An arginine on one strand of the target, a cupin domain-containing protein, draws acidic and greasy side chains alike from the nanobody set against it.

The target sequence is: MSHEPMQMQVLDVHEVEPVEVAPGITRRRLPATPRARGWMYDFAPGAQWPEEDVHEAEERYYVISGEFIDCGHRLGPGSYVVFAPGSTHRPRTETGARMLGISILTR

The starting nanobody is: QLQLVESGGGLVQAGGSLRLSCTASGSTDLMGWFRQGPGKEREFVAYIDTLVDTTYYADSVKGRFTISRDNAKNTLYLQMNSLKSEDTAVYYCAADDEETFYFKYVWGKGTRVTVSS

This is the structural model for those sequences.
């Protein structure tokens, strides 16, 4: 049985082309593994995710800049948010905001 | 919405080989294969992330299966060698859904692989 050494993946996120996924919302996908997904989202002023979807994974996000309004909270830079599998939310921003999102996949 | 169509399943004797294909209706960087054996939960088989040119395999298939992709055709392949009866399953193509805020897979309808002894 061979073992691979620990692998490091490096991405300069500024070189990833953003993709518009909803009006006023773009994202950049980060490197994936079987256990996790990641992205960086940019919301223009006034943007809101268009509808809630049920998700299969634990979701987390960290607010990089601006302010999100989500689940009754105002979340400024440095806010770290965790959502259990099966939860829903619909983040929005009044002023524009950026977050780093992570999904933790279950086996 | 992205759609995935698998093909290439069939009946094969143990020790044999099969090649599965999955054609996507649009571009996506993240595709893979899962399988579900009789009475079992769906399990990860292999995945490819073309953003960083990285592949991943379940331990049970390492060295026997090879995932690959033809980006020009939006087609994912799974070359399955040295097949065992334990590989009998419906094989599903999967891709990440790029239209949701949080993680979600898009699934194909599956293609059946039966490995006889």

That arginine is target R29, met by the binder's first and second loops, CDR1 and CDR2. The third loop, CDR3, reaches into a pocket lined largely with aromatic residues. Numbering runs sequentially along each chain, without an antibody scheme. All structures here are computed rather than measured, as is every verdict on whether a replacement strengthens, weakens or maintains binding. Each variant is made from, and compared with, the best design so far, called the template.

Q: What happens with Y102->F, in the binder's CDR3?

A: The variant ranks higher and becomes the template. The tyrosine lay against target D53, H55 and E59. Phenylalanine leaves D53, keeps the others and reaches target W39, Y61, H89 and G101, while binder F103 gains a backbone hydrogen bond to target S103. Shedding the hydroxyl probably lets the ring settle among the pocket's aromatic walls.

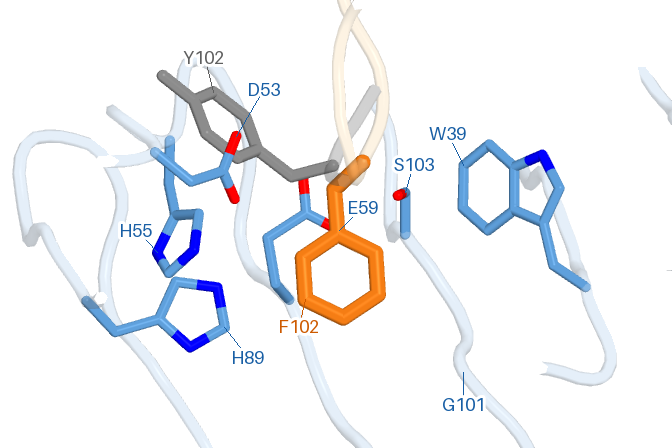
Y102->F is shown with the old side chain in gray, the new one in orange and target residues, including W39, H55 and H89, in blue. Dashes in these pictures mark polar contacts in a single prediction; the text follows the consensus of the predictions, so the two can differ.

Q: How do V52->Y in CDR2 and F101->L in CDR3 fare together?

A: Computed binding goes up, and both replacements are carried forward. Valine only grazed target Q9, whereas tyrosine spreads over target L11, R29, L30 and P31 and hydrogen-bonds to the R29 backbone. Leucine gives up target F43, H89 and M99, stays against Y41, W49, D53 and P91, and adds a backbone hydrogen bond to that aspartate. The tyrosine's broader footprint is a plausible cause, but the credit cannot be divided here.

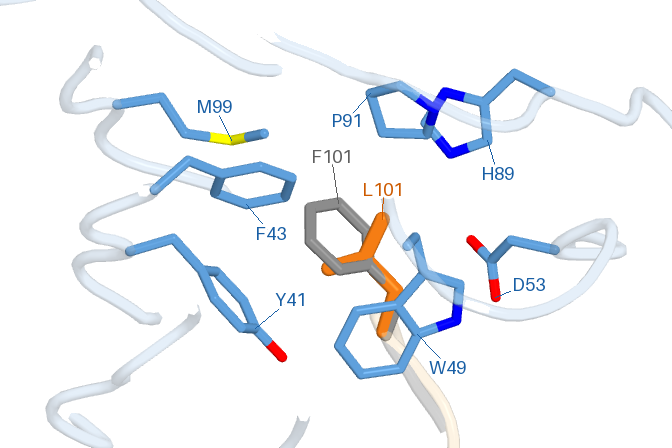
F101->L is shown among target Y41, F43, W49, D53 and P91.

Q: What about D53->N in the binder's CDR2?

A: The ranking is about the same, and the template stays. The aspartate brushed target M1; asparagine rests on target S2 and pairs backbone to backbone with H3. Chain ends are often mobile, which may be why these contacts earn nothing.

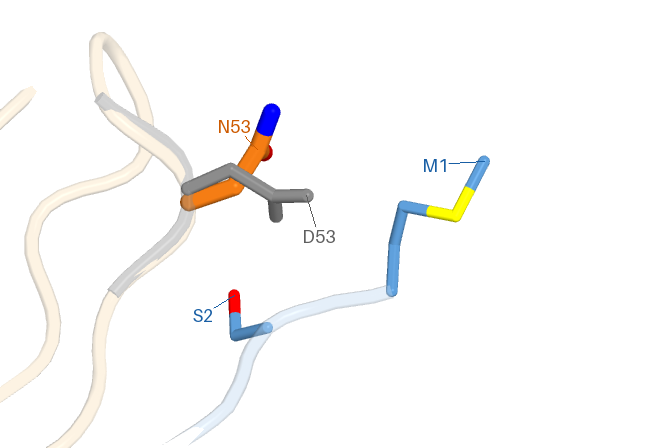
Binder D53->N appears beside target M1 and S2.

Q: Back in CDR3, what does L101->V do?

A: It ranks far lower. Valine touches target V21, W49 and P50 but no longer lies against Y41, D53 or P91. Next door, binder F102 loses target H55, E59 and Y61. The shorter, beta-branched side chain seems to shift the loop in the pocket, and a new salt bridge from binder E98 to target R29 does not compensate.

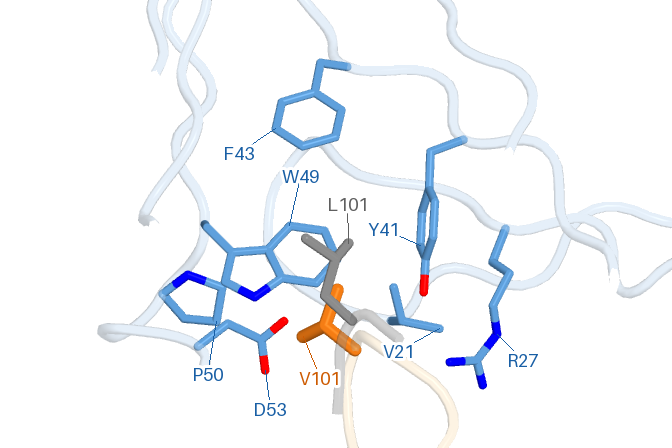
L101->V is drawn with target V21, Y41, W49, P50 and D53.

Q: Suppose the hydroxyl returns, with F102->Y?

A: Computed binding goes down. Tyrosine hydrogen-bonds to target H89 and, through its backbone, to target D53, but loses W39, Y61 and G101. The exchange now favors phenylalanine in both directions, suggesting that snug ring packing is worth more here than added hydrogen bonds.

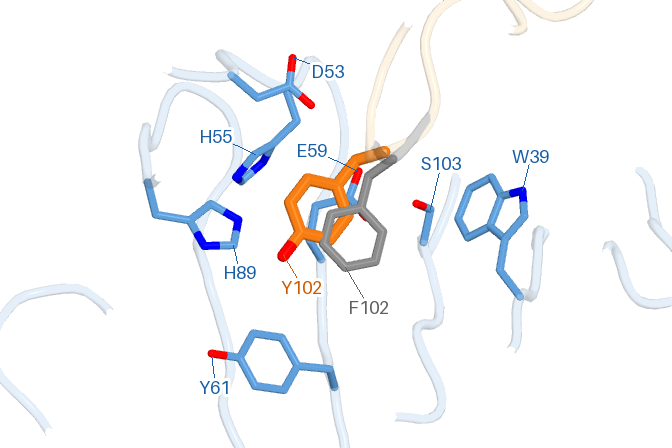
F102->Y is shown with target W39, H55, E59, Y61 and H89.

Q: What follows from L101->Y with Y105->N, both in CDR3?

A: This variant falls far below the template. Asparagine keeps the old hydrogen bonds to target R37 and E56. The new tyrosine, however, lies on target V21, A22, W49 and P50, away from Y41, and binder F102 loses target H55, Y61 and G101. The resemblance to the valine variant points toward position 101, though neither replacement is tested alone.

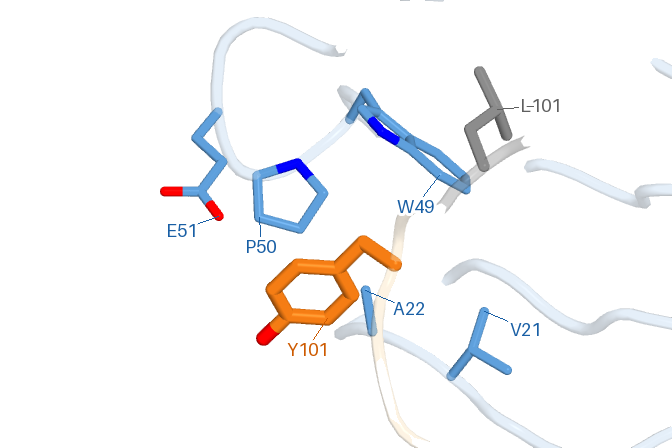
L101->Y is shown near target V21, A22, W49 and P50, with the old binder laid onto the new pose.

Q: And if a CDR2 side chain is removed, with D53->G?

A: Computed binding is essentially unchanged, so the template stands. The faint touch on target M1 disappears, and glycine makes no lasting contact. This binder aspartate apparently contributes little.

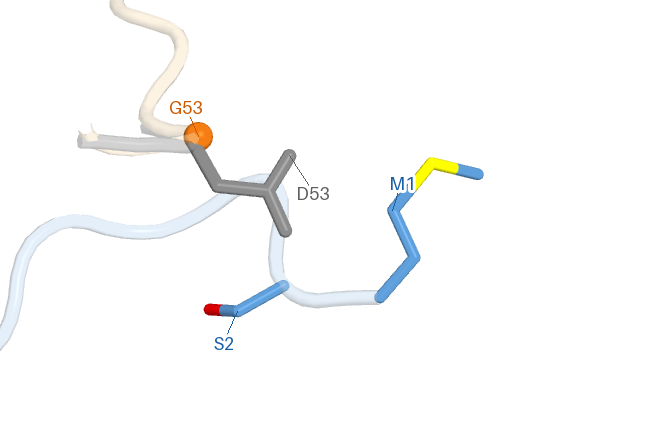
Binder D53->G is drawn near target M1 and S2.

Q: Where does Y52->I combined with L101->F land?

A: It ranks far lower. Isoleucine touches target Q9 and P31, giving up the tyrosine's contacts with target L11, R29 and L30, hydrogen bond included. Phenylalanine regains target F43, H89 and M99 but loses the backbone hydrogen bond to target D53. Since an earlier template carried F101 with these same contacts, suspicion falls on the isoleucine, without proof from this pair.

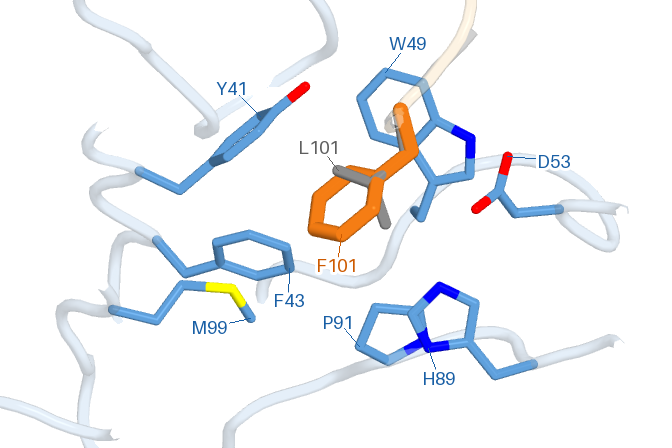
L101->F appears among target Y41, F43, W49, H89 and M99.

Q: In the binder's CDR1, what comes of L30->D?

A: The variant ranks lower. Leucine rested against target R29 and A32; aspartate trades that for a salt bridge with R29, and binder Y52 loses target L11. The arginine already pairs with binder D49, so another acid may not repay the lost packing and the cost of shedding water.

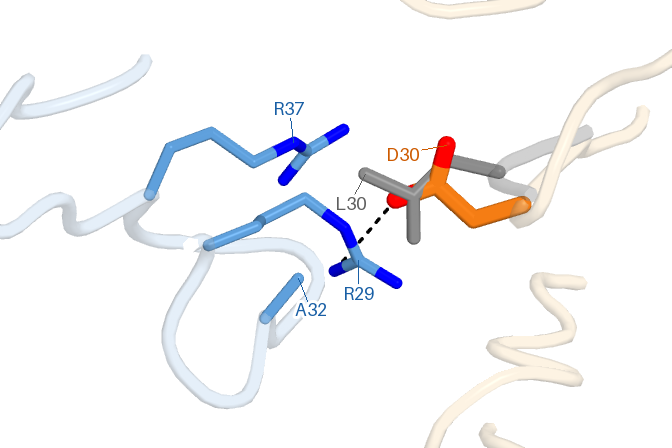
Binder L30->D is shown with target R29, A32 and R37.

Q: What about D29->W in CDR1 together with T100->F in CDR3?

A: Computed binding drops. In the template, binder D29 only skims target R29, and tryptophan finds no stable partner. Phenylalanine merely keeps threonine's backbone hydrogen bond to target R27. Elsewhere, binder E98 gains a salt bridge to R27, while binder F102 loses target H55. The rings appear to add bulk without finding a surface to cover.

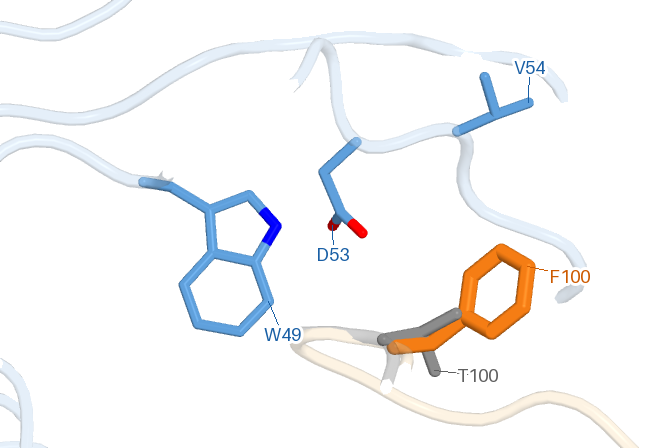
T100->F is drawn with target W49, D53 and V54.

Q: How does the binder's CDR2 take D53->E plus T55->I?

A: The variant ranks about level with the template and is not kept. Both old residues were scarcely in contact with the target. Both new ones bond backbone to backbone with target H3, and isoleucine leans on target S2, while binder D49 loses its hydrogen bond to target A32. Again, contact with the target's N-terminus brings no evident net gain.

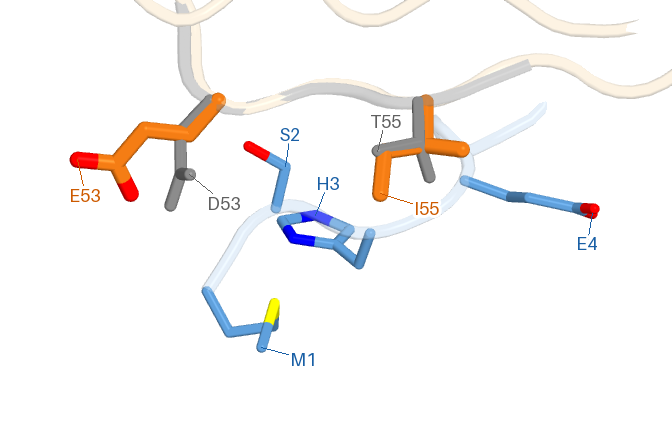
Binder D53->E and T55->I appear beside target M1, S2, H3 and E4.

Q: What does Y52->I do by itself?

A: It ranks far lower. No reliable pose emerges, so the isoleucine's contacts cannot be described. This replacement alone is enough for a large fall, probably because a short, branched side chain cannot span target L11, R29, L30 and P31 or supply the tyrosine's hydroxyl.

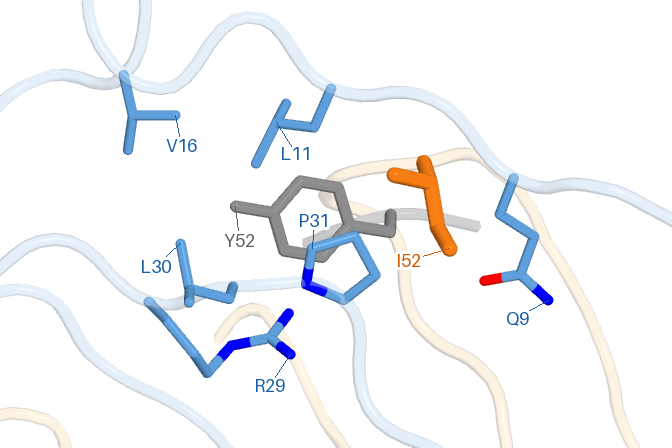
Y52->I is shown with target Q9, L11, R29, L30 and P31.

Q: Near the end of CDR3, what is the effect of Y105->E?

A: Computed binding goes up, and this variant becomes the template. Tyrosine hydrogen-bonded to target R37; glutamate forms salt bridges with both R37 and target R107, retaining the backbone hydrogen bond to target E56. Binder F34 and W107 also come to rest on R107. Placing an acid between these arginines seems to outweigh the loss of backbone hydrogen bonds to target D53 and S103.

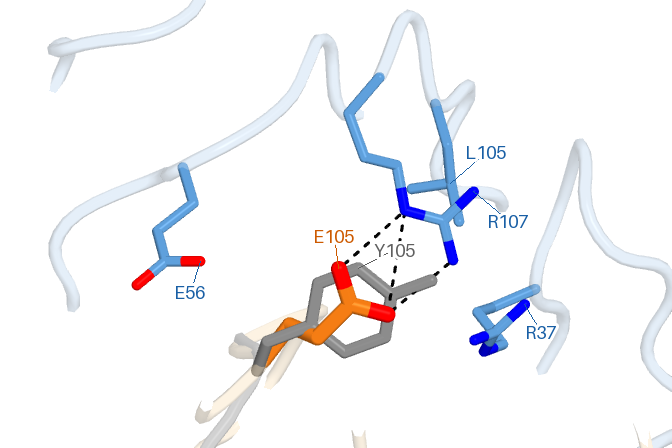
Y105->E is drawn with target R37, E56, L105 and R107.

Q: How does D49->T, early in CDR2, compare?

A: Computed binding goes down sharply. Aspartate made a salt bridge with target R29 and a hydrogen bond to the backbone of target A32; threonine hardly reaches A32. Binder L30 and L51 lose R29 too, although binder E98 picks up salt bridges to it and to target R27. The aspartate may hold the arginine where the leucines can lie against it.

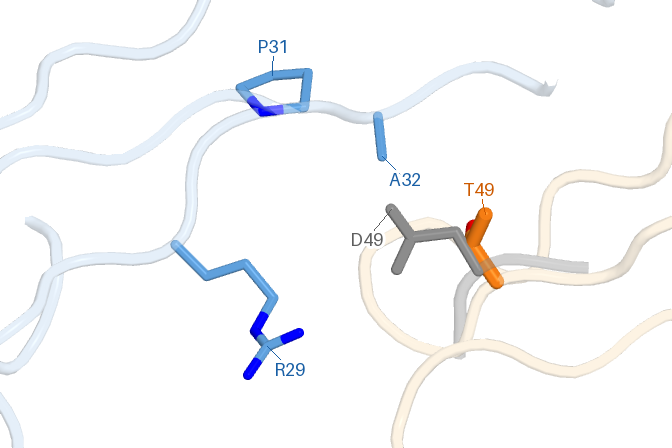
D49->T appears with target R29, P31 and A32.

Q: And D49->W along with Y56->N, just past CDR2?

A: The pair ranks far lower. Tryptophan covers target R29 through A32 but cannot form the salt bridge, and binder L30 loses both R29 and A32. Asparagine holds no steady contact, where tyrosine hydrogen-bonded to target Q9 and lay on T33 and P34. Either replacement, or both, could explain the fall.

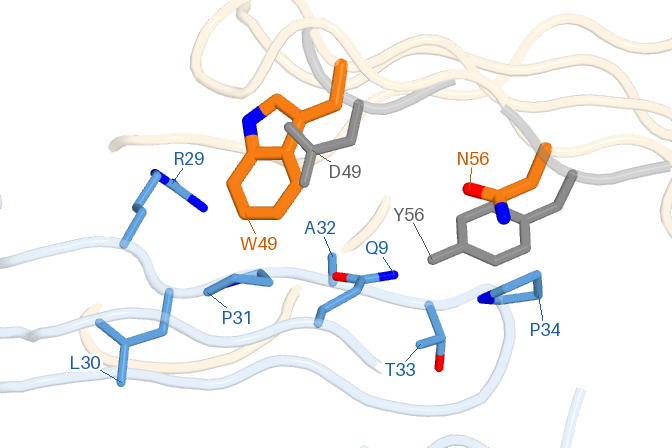
D49->W and Y56->N are shown with target Q9 and R29 through P34.

Q: What results from F102->T with F103->E in CDR3?

A: The variant ranks lower. Threonine forfeits the ring's pocket contacts and only brushes target W49 and D53. Glutamate leaves target R37, E56 and L105 for a salt bridge with target R27 and a hydrogen bond to W39. Binder L101 also slips off target Y41. The loop appears to rearrange, with polar contacts failing to make up for aromatic packing.

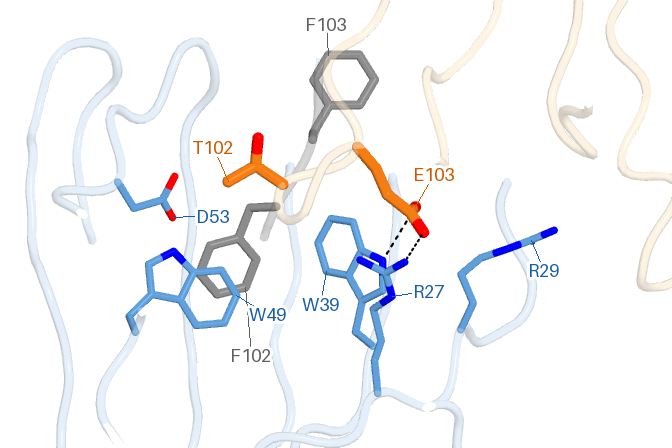
F102->T and F103->E are shown with target R27, W39, W49 and D53, with the old binder laid onto the new pose.

The best design overall carries V52->Y, F101->L, Y102->F and Y105->E. It ranks far higher than the starting nanobody, and its interface is predicted with confidence.

Its sequence is: QLQLVESGGGLVQAGGSLRLSCTASGSTDLMGWFRQGPGKEREFVAYIDTLYDTTYYADSVKGRFTISRDNAKNTLYLQMNSLKSEDTAVYYCAADDEETLFFKEVWGKGTRVTVSS

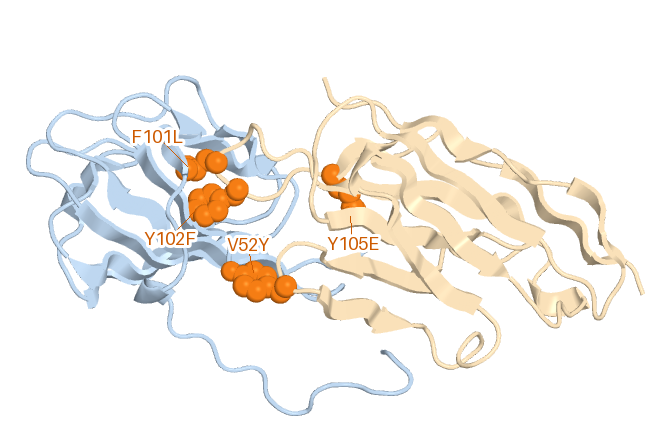
The whole final complex shows the target in pale blue, the binder in pale orange and the side chains that differ from the start as orange spheres.

What, then, does this target want? Around target R29, the predictions favor an aspartate at binder position 49 to pair with the charge, a leucine at 30 to pack alongside, and a tyrosine at 52 to cover the strand and bond to its backbone. Binder L51 and Y56 extend that patch, though neither is tested alone.

In the pocket, they favor phenylalanine at binder position 102, flanked by leucine at 101 and, less certainly, phenylalanine at 103. Between target R37 and R107, they favor glutamate at binder position 105.

They disfavor valine and probably tyrosine at binder position 101, a hydroxyl at 102, isoleucine at 52, an acid at 30, loss of the acid at 49, and large rings with nothing to rest on. Binder position 53 tolerates every replacement tried, and reaching toward the target's N-terminus brings no predicted benefit.